Biochemist: What are we starting from, and how does it sit on the target? The target is the protein CEBPZOS from Cucujiformia: MLIKNPKPAVRKWLKRGAVALFVIEGASFVGSYFLWYRVNTDRDTRKYLYQNYPSVLEAYYKIGETFDSQNQIRQIDLAYWNKES

The starting design is a minibinder of 94 residues: MEELLKEKYELFEKLFKIAEEKRDELSKEDREITFEFKAHKNVVKGINDFLEKIVKNSKSGNAYFFYYLHMGITEILIKFAIIMLKIFIKELQN

Here is the predicted structure of the unmutated complex.
Amino acid sequence: MLIKNPKPAVRKWLKRGAVALFVIEGASFVGSYFLWYRVNTDRDTRKYLYQNYPSVLEAYYKIGETFDSQNQIRQIDLAYWNKES
Amino acid sequence: MEELLKEKYELFEKLFKIAEEKRDELSKEDREITFEFKAHKNVVKGINDFLEKIVKNSKSGNAYFFYYLHMGITEILIKFAIIMLKIFIKELQN
Repeated sequence: MLIKNPKPAVRKWLKRGAVALFVIEGASFVGSYFLWYRVNTDRDTRKYLYQNYPSVLEAYYKIGETFDSQNQIRQIDLAYWNKES
Repeated sequence: MEELLKEKYELFEKLFKIAEEKRDELSKEDREITFEFKAHKNVVKGINDFLEKIVKNSKSGNAYFFYYLHMGITEILIKFAIIMLKIFIKELQN
């Protein structure tokens, strides 16, 4: 009995989808790492967030403070920015 | 999320078992699709292992921001992967 692969559209979908999952997973990892790196290491980036996207900065501070009660990045930043003004 | 990850892992194991049993019968296209799923599984494992190491070694807690950003994005991808794995497994069993 000859068995053929009669569903080329499904195979094309599956291949494209599997590649897309790989790419999107990798892009999510790289993008999340880059965003965290910028927010975590650069006070000027945090100042930009404070002025333009304060809810994002609040999430960053809250997460750090939730997992480390001695996290004082918020207090240090506010003290630094008050001196600038 | 742990239940979704467990289901995805079980489907990967099922897929790879079927692909090995049918190694000589798989078309080139089906072997390519299987390879893409294997590559995806290996990358996801590497990413998750890296994330766990980073958060365990972080004393400031800031690495959890990175962890939650990535995990929030990937939950949808896990659901799509499960659907695609089920479809592909069904196709190979025909």

Structural biologist: All the structures and outcomes here are computed predictions, plausible but untested by experiment. The binder lays its second and third helices along a helical stretch of the target. At one end, acidic binder residues meet target K7, R11 and K15. In the middle, binder H40, V44, H70, T74 and L77 surround target E25. At the other end, a largely aromatic binder surface meets target F29, W36, Y60 and F67. This design is our first baseline, and each round modifies the baseline, which changes only when a variant ranks higher.

Biochemist: What happens with M84→F, in the binder's third helix?

Structural biologist: It ranks about the same, so M84 stays. Methionine lies against target L14, G17, A18 and L21, while the stiffer phenylalanine reaches only G17 and L21. Binder E91 also loses its salt bridge to target K7. Either hydrophobic side chain seems acceptable here.

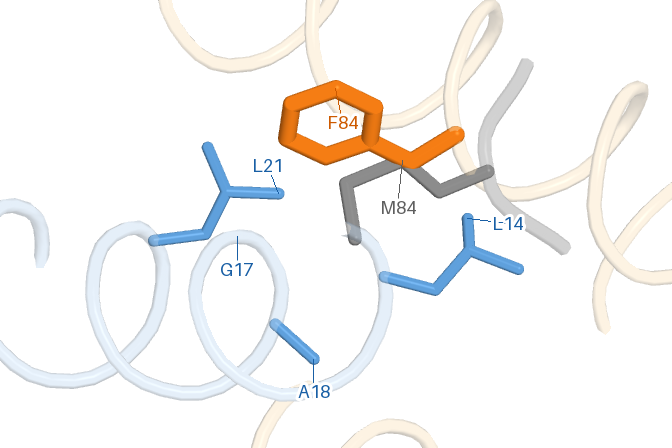
M84→F beside target L14, G17, A18 and L21, with the old side chain gray, the new one orange and target residues blue. Only one of the repeated predictions is pictured each time, with dashes for its possible hydrogen bonds; the discussion ignores those that don't recur across predictions.

Biochemist: And E91→K, farther along that helix?

Structural biologist: The ranking hardly moves, and we keep E91. Glutamate forms salt bridges with target K7 and R11. Lysine gives those up and puts a positive charge near R11, while binder I87 leaves target L14. That sounds costly, so I infer that these salt bridges contribute little.

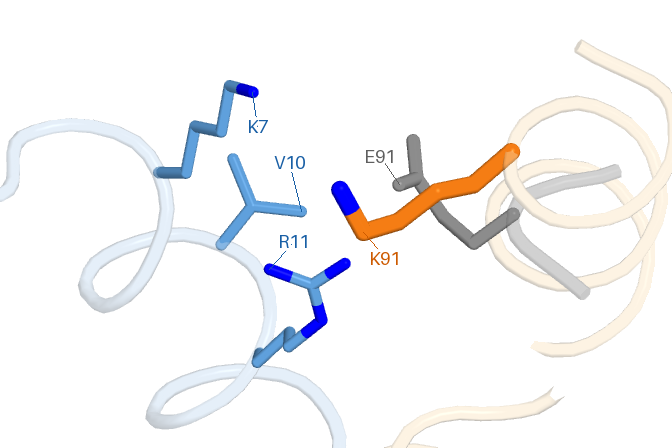
E91→K with target K7, V10 and R11.

Biochemist: How about D30→Q and V43→D in the second helix, with Y64→F in the third?

Structural biologist: That is a far poorer predicted binder, and none of it is kept. In the baseline, those positions meet target R11, F22 and F67, respectively. The variant cannot be placed reliably, so its contacts are unknown. A charged aspartate against the ring of F22 is a plausible problem, but the replacements aren't tested separately.

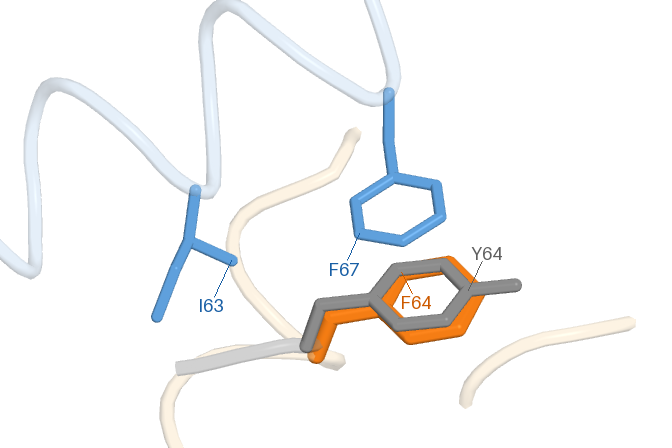
Y64→F with target I63 and F67.

Biochemist: What does D30→N do on its own?

Structural biologist: It comes out roughly level, leaving the baseline as it is. Aspartate makes a salt bridge with target R11, which the neutral asparagine only grazes. Binder E91 also packs less against that end of the target, and binder L77 leaves target E25. This charge pair, too, appears dispensable.

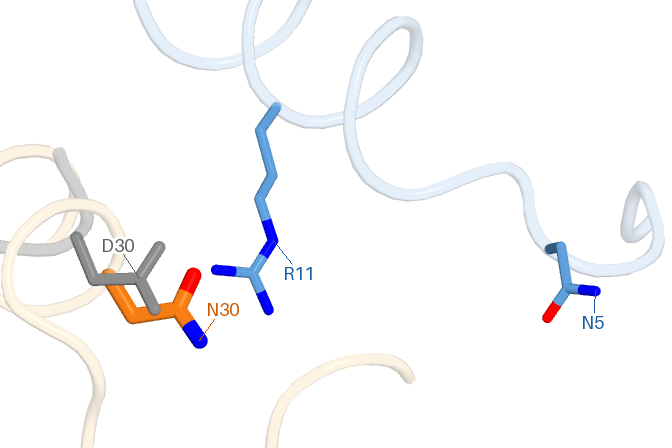
D30→N with target N5 and R11.

Biochemist: What about N62→Q, near the start of the third helix?

Structural biologist: There is no real change in rank, so N62 remains. Asparagine hydrogen-bonds to target N40, Y60 and N71. The longer glutamine loses those bonds but rests against target Y60, G64 and I73, and the backbone bond to target W36 survives. New packing may offset the lost polar contacts.

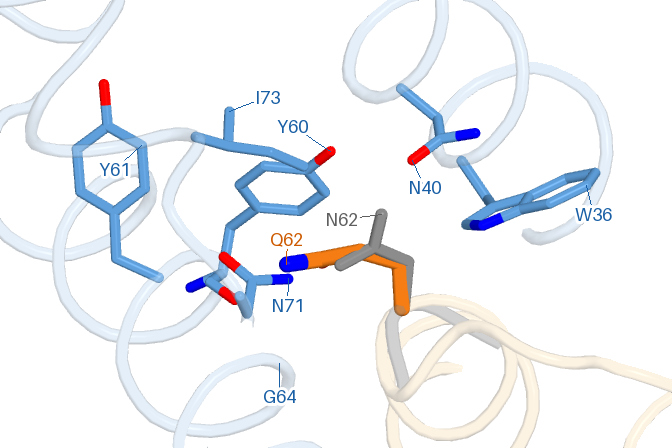
N62→Q among target W36, N40, Y60, G64, N71 and I73.

Biochemist: And H70→Q, in the middle of the interface?

Structural biologist: This ranks higher and becomes the baseline. Histidine hydrogen-bonds to target E25, S28 and the backbone of F29. Glutamine keeps those bonds and adds target S32. Elsewhere, binder H40 gains a bond to target E25 and binder A39 meets target F22, though links to target N40 and K7 go. A flexible amide may suit this polar patch, given its present neighbors.

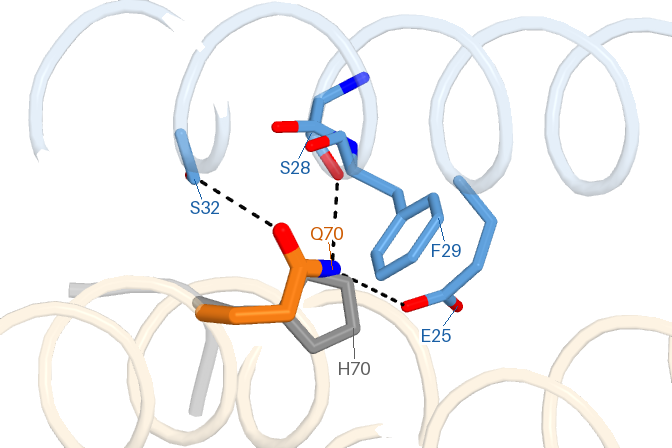
H70→Q with target E25, S28, F29 and S32.

Biochemist: With Q70 in place, how does V44→K fare in the second helix?

Structural biologist: It ranks lower, so valine stays. Both side chains touch target E25, but lysine forms no salt bridge with it. Meanwhile, binder Q70 loses its hydrogen bond to E25, and binder T74 loses its packing there. The long, charged chain probably disturbs the arrangement around that glutamate.

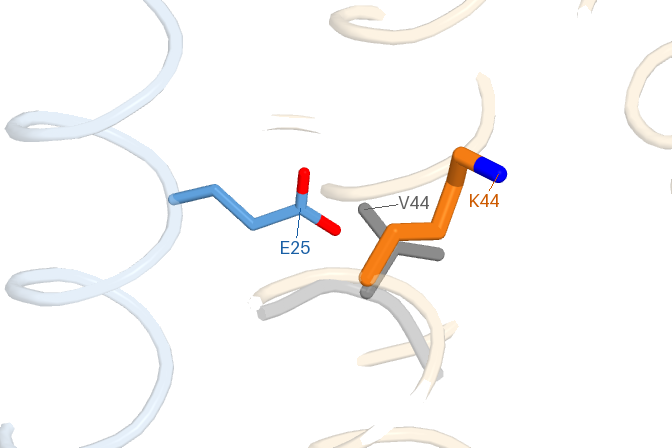
V44→K beside target E25.

Biochemist: What about F37→E, on the same helix?

Structural biologist: Predicted binding is far poorer, and F37 is retained. Phenylalanine covers target A18, whose small side chain leaves room for a ring. No dependable bound arrangement emerges with glutamate. My inference is that this nonpolar patch needs hydrophobic cover and tolerates a charge badly.

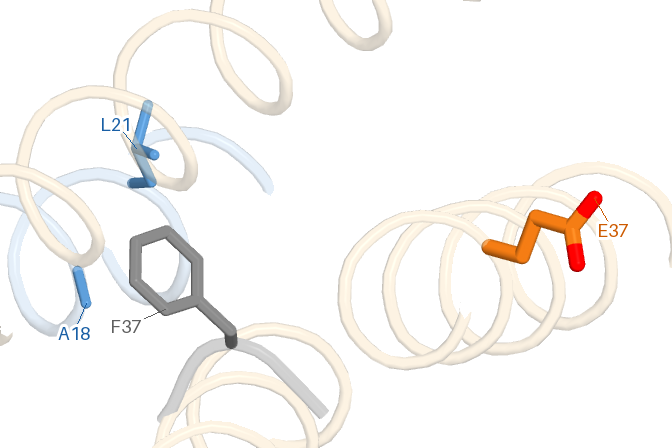
F37→E near target A18 and L21, with the variant laid onto the earlier design's pose.

Biochemist: And V43→L?

Structural biologist: That gives a better predicted binder, so L43 joins Q70 in the baseline. Leucine touches target F22 and E25, just as valine does in the preceding baseline, but its extra bulk may fill the space better. Binder N62 regains its bond to target N40, and binder F80 takes over from L77 against target L21, while some packing on target E25 and W36 is lost.

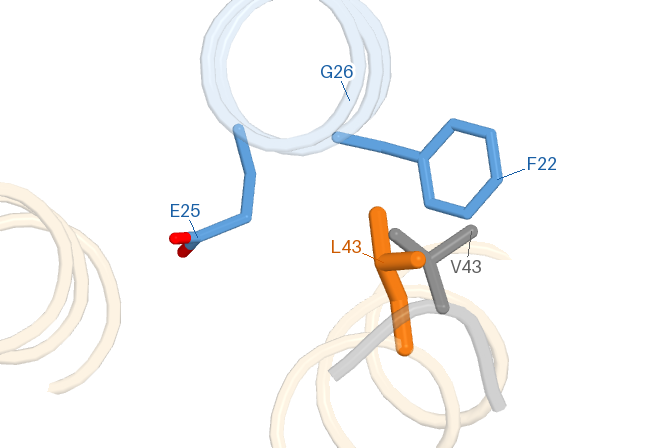
V43→L with target F22, E25 and G26.

Biochemist: Back at position 91, what does E91→Y do?

Structural biologist: The design ranks lower, and we stay with glutamate. Tyrosine trades the salt bridge with target R11 for a hydrogen bond and lies against target K7, V10 and R11. Farther off, binder H40 leaves target F22 amid other packing shifts. Since lysine is tolerated here, losing the negative charge is an unlikely explanation, and the contacts offer no clear alternative.

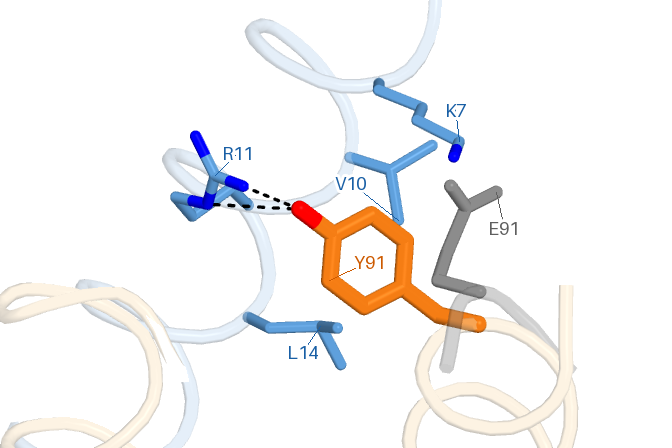
E91→Y with target K7, V10, R11 and L14.

Biochemist: How does a round combining I54→F, Q70→H and T74→Q turn out?

Structural biologist: It ranks higher, and all three carry forward. In the second helix, F54 reaches target W36, where isoleucine has no lasting contact. In the third, the restored H70 bonds to and presses against target E25 and S28, and Q74 hydrogen-bonds to E25 as threonine does in the preceding baseline. Binder L51 and F65 also pick up target F29 and V39, respectively. Aromatic packing and a better polar fit could both help, but this round cannot divide the credit.

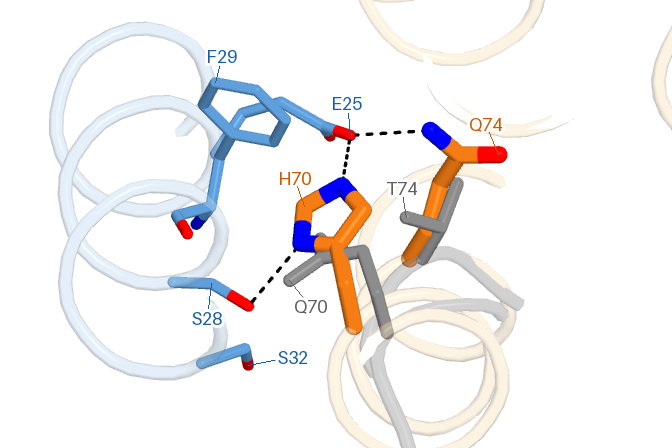
Q70→H and T74→Q with target E25, S28, F29 and S32.

Biochemist: What about F66→Y, L69→Y and E91→Q, all in the third helix?

Structural biologist: Together they rank far lower and are dropped. Y66 keeps phenylalanine's contacts with target F29, S32, Y33 and W36, adding a bond to the F29 backbone. Y69, like leucine, meets target S32 and L35. Q91 loses the salt bridge to target R11, and contacts with target V39 and N40 disappear elsewhere. The bulkier, more polar tyrosines may fit this face poorly, though no single replacement can be blamed.

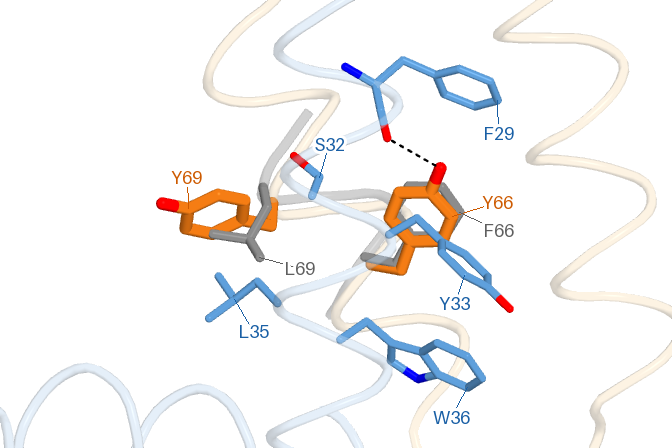
F66→Y and L69→Y against target F29, S32, Y33, L35 and W36.

Biochemist: And G61→N, Y64→L and E91→T, along that same helix?

Structural biologist: This is a poorer predicted binder, so the baseline holds. Glycine only brushes the target, whereas N61 makes backbone hydrogen bonds to target W36 and N40. Its neighbor N62 shifts its bonds from target N40 and Y60 to the backbone of Y60 and G64. L64 still touches target F67, and T91 leaves target V10 and R11 for P6. With both ends of the interface changing, the cause is unresolved.

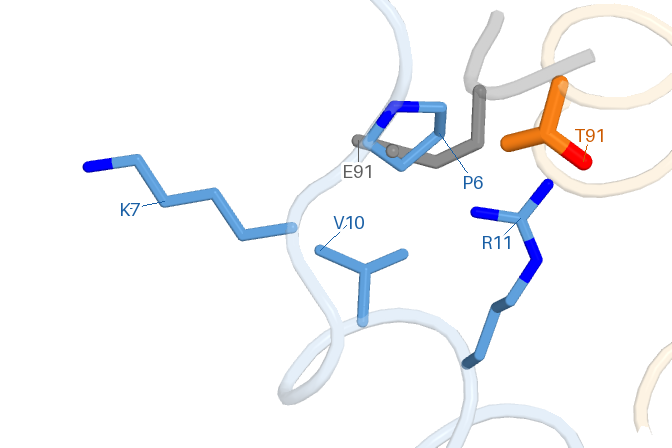
E91→T with target P6, K7, V10 and R11.

Biochemist: What does H70→Q do in the present baseline?

Structural biologist: This time it ranks lower, and H70 stays. Glutamine bonds to target S32 and the backbone of S28 but lacks histidine's bond to target E25. Binder Q74 loses its own bond to E25, and binder L51 and F65 slip off target F29 and V39. The same replacement helps in the starting design, which has T74, so the preference at 70 seems to depend on its neighbors.

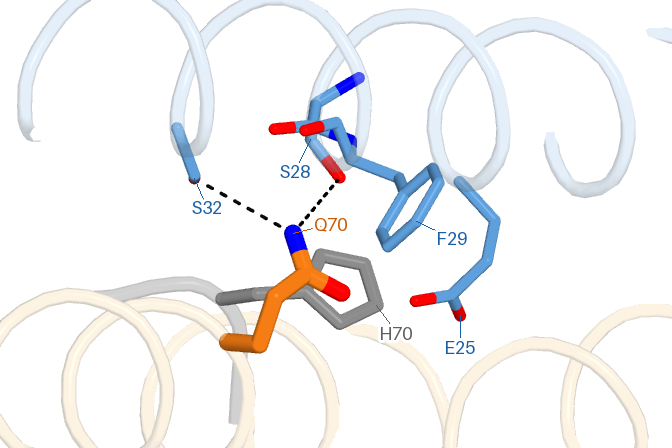
H70→Q beside target E25, S28, F29 and S32.

Biochemist: How about Q74→K?

Structural biologist: It falls far below the baseline, which keeps Q74. Lysine turns the hydrogen bond with target E25 into a salt bridge, but binder H70 loses its packing on E25 and its backbone bond to target S32. Perhaps the charge pair cannot repay the cost of stripping water from lysine and unsettling its neighbor.

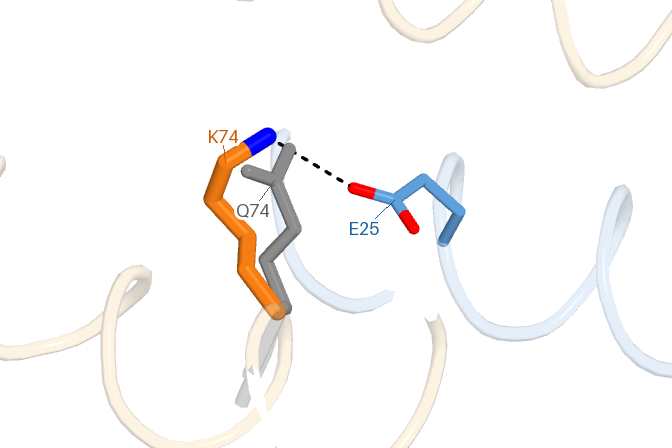
Q74→K beside target E25.

Biochemist: And E36→M, in the second helix?

Structural biologist: The two rank about equally, so E36 remains. Glutamate already lies against target A18 and V19. Methionine extends that to target F22, and binder E32 gains packing on target K15. The added nonpolar contact brings no evident benefit.

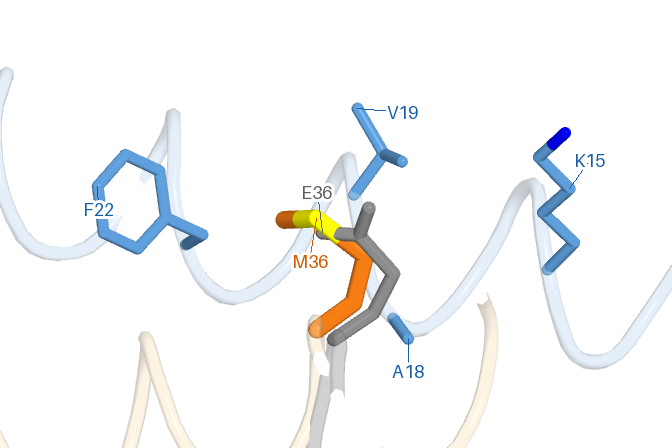
E36→M with target K15, A18, V19 and F22.

Biochemist: What happens with E29→D, earlier in that helix?

Structural biologist: The rank is essentially unchanged, and the baseline keeps E29. Glutamate rests against target R11, while the shorter aspartate makes no consistent contact. That suggests this edge position carries little of the interface.

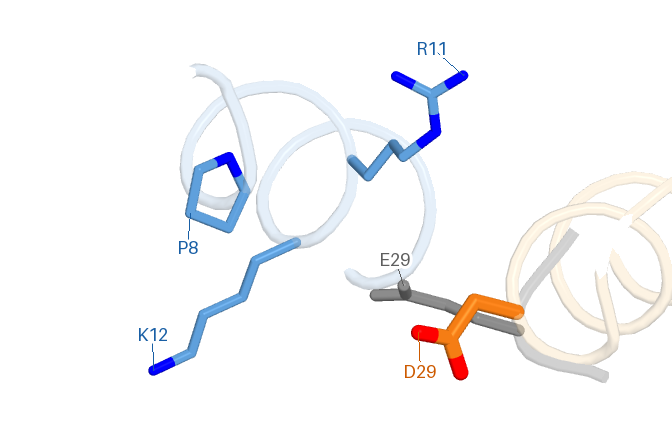
E29→D near target P8, R11 and K12.

Biochemist: What about F65→I, I87→K and F88→Q, in the third helix?

Structural biologist: They make a much poorer predicted binder and are not kept. I65 still meets target W36 and Y60 but exchanges target V39 for I63. K87 and Q88 both stay against target L14, with K87 also reaching target V10. Polar groups beside that leucine, or the missing ring at 65, could be responsible, but their effects aren't separated.

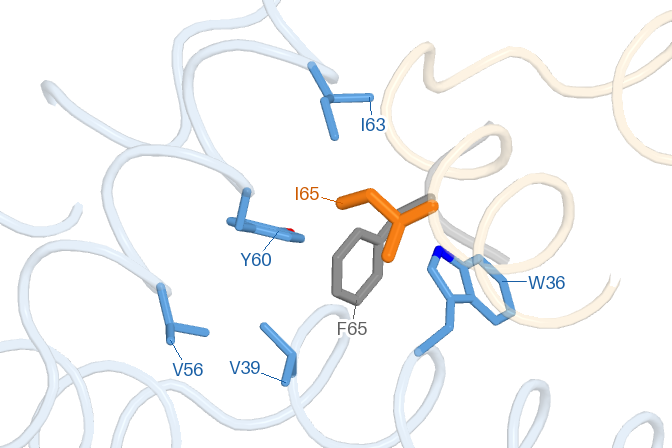
F65→I among target W36, V39, V56, Y60 and I63.

Biochemist: Which design ranks highest overall?

Structural biologist: The one carrying V43→L, I54→F and T74→Q, with the original histidine at 70. It ranks far above the start, and its interface is predicted with confidence. Its sequence is: MEELLKEKYELFEKLFKIAEEKRDELSKEDREITFEFKAHKNLVKGINDFLEKFVKNSKSGNAYFFYYLHMGIQEILIKFAIIMLKIFIKELQN

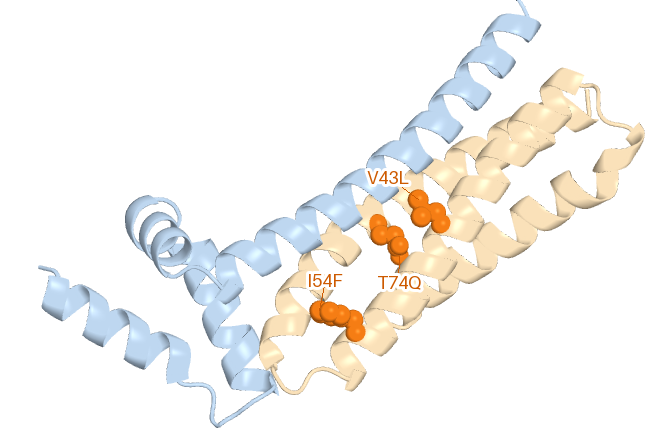
The whole final complex, with the target pale blue, the binder pale orange and side chains that differ from the start as orange spheres.

Biochemist: So what does this target want from a binder?

Structural biologist: The predictions favor a long hydrophobic face with a carefully matched polar center. On the binder, that means F37 over target A18, and leucine in preference to valine at 43, against target F22. The best design also places F54, F65 and F66 around target W36, L69 against target L35, and I87 and F88 against target L14, although the evidence for those comes only from combined replacements.

At the center, they favor hydrogen-bonding side chains around target E25, S28 and S32. Binder H70 with Q74, alongside H40, is the arrangement in the top design, and positions 70 and 74 are best chosen together. Binder positions 29, 30, 36, 62 and 84 each tolerate the single replacement tried, and 91 accepts lysine but fares worse with tyrosine.

The predictions argue against an acid at 37, and probably against charged or polar groups elsewhere in the hydrophobic contacts. They also disfavor lysine at 44 or 74: beside target E25, a neutral side chain that fits ranks above an opposite charge, even one that forms a salt bridge.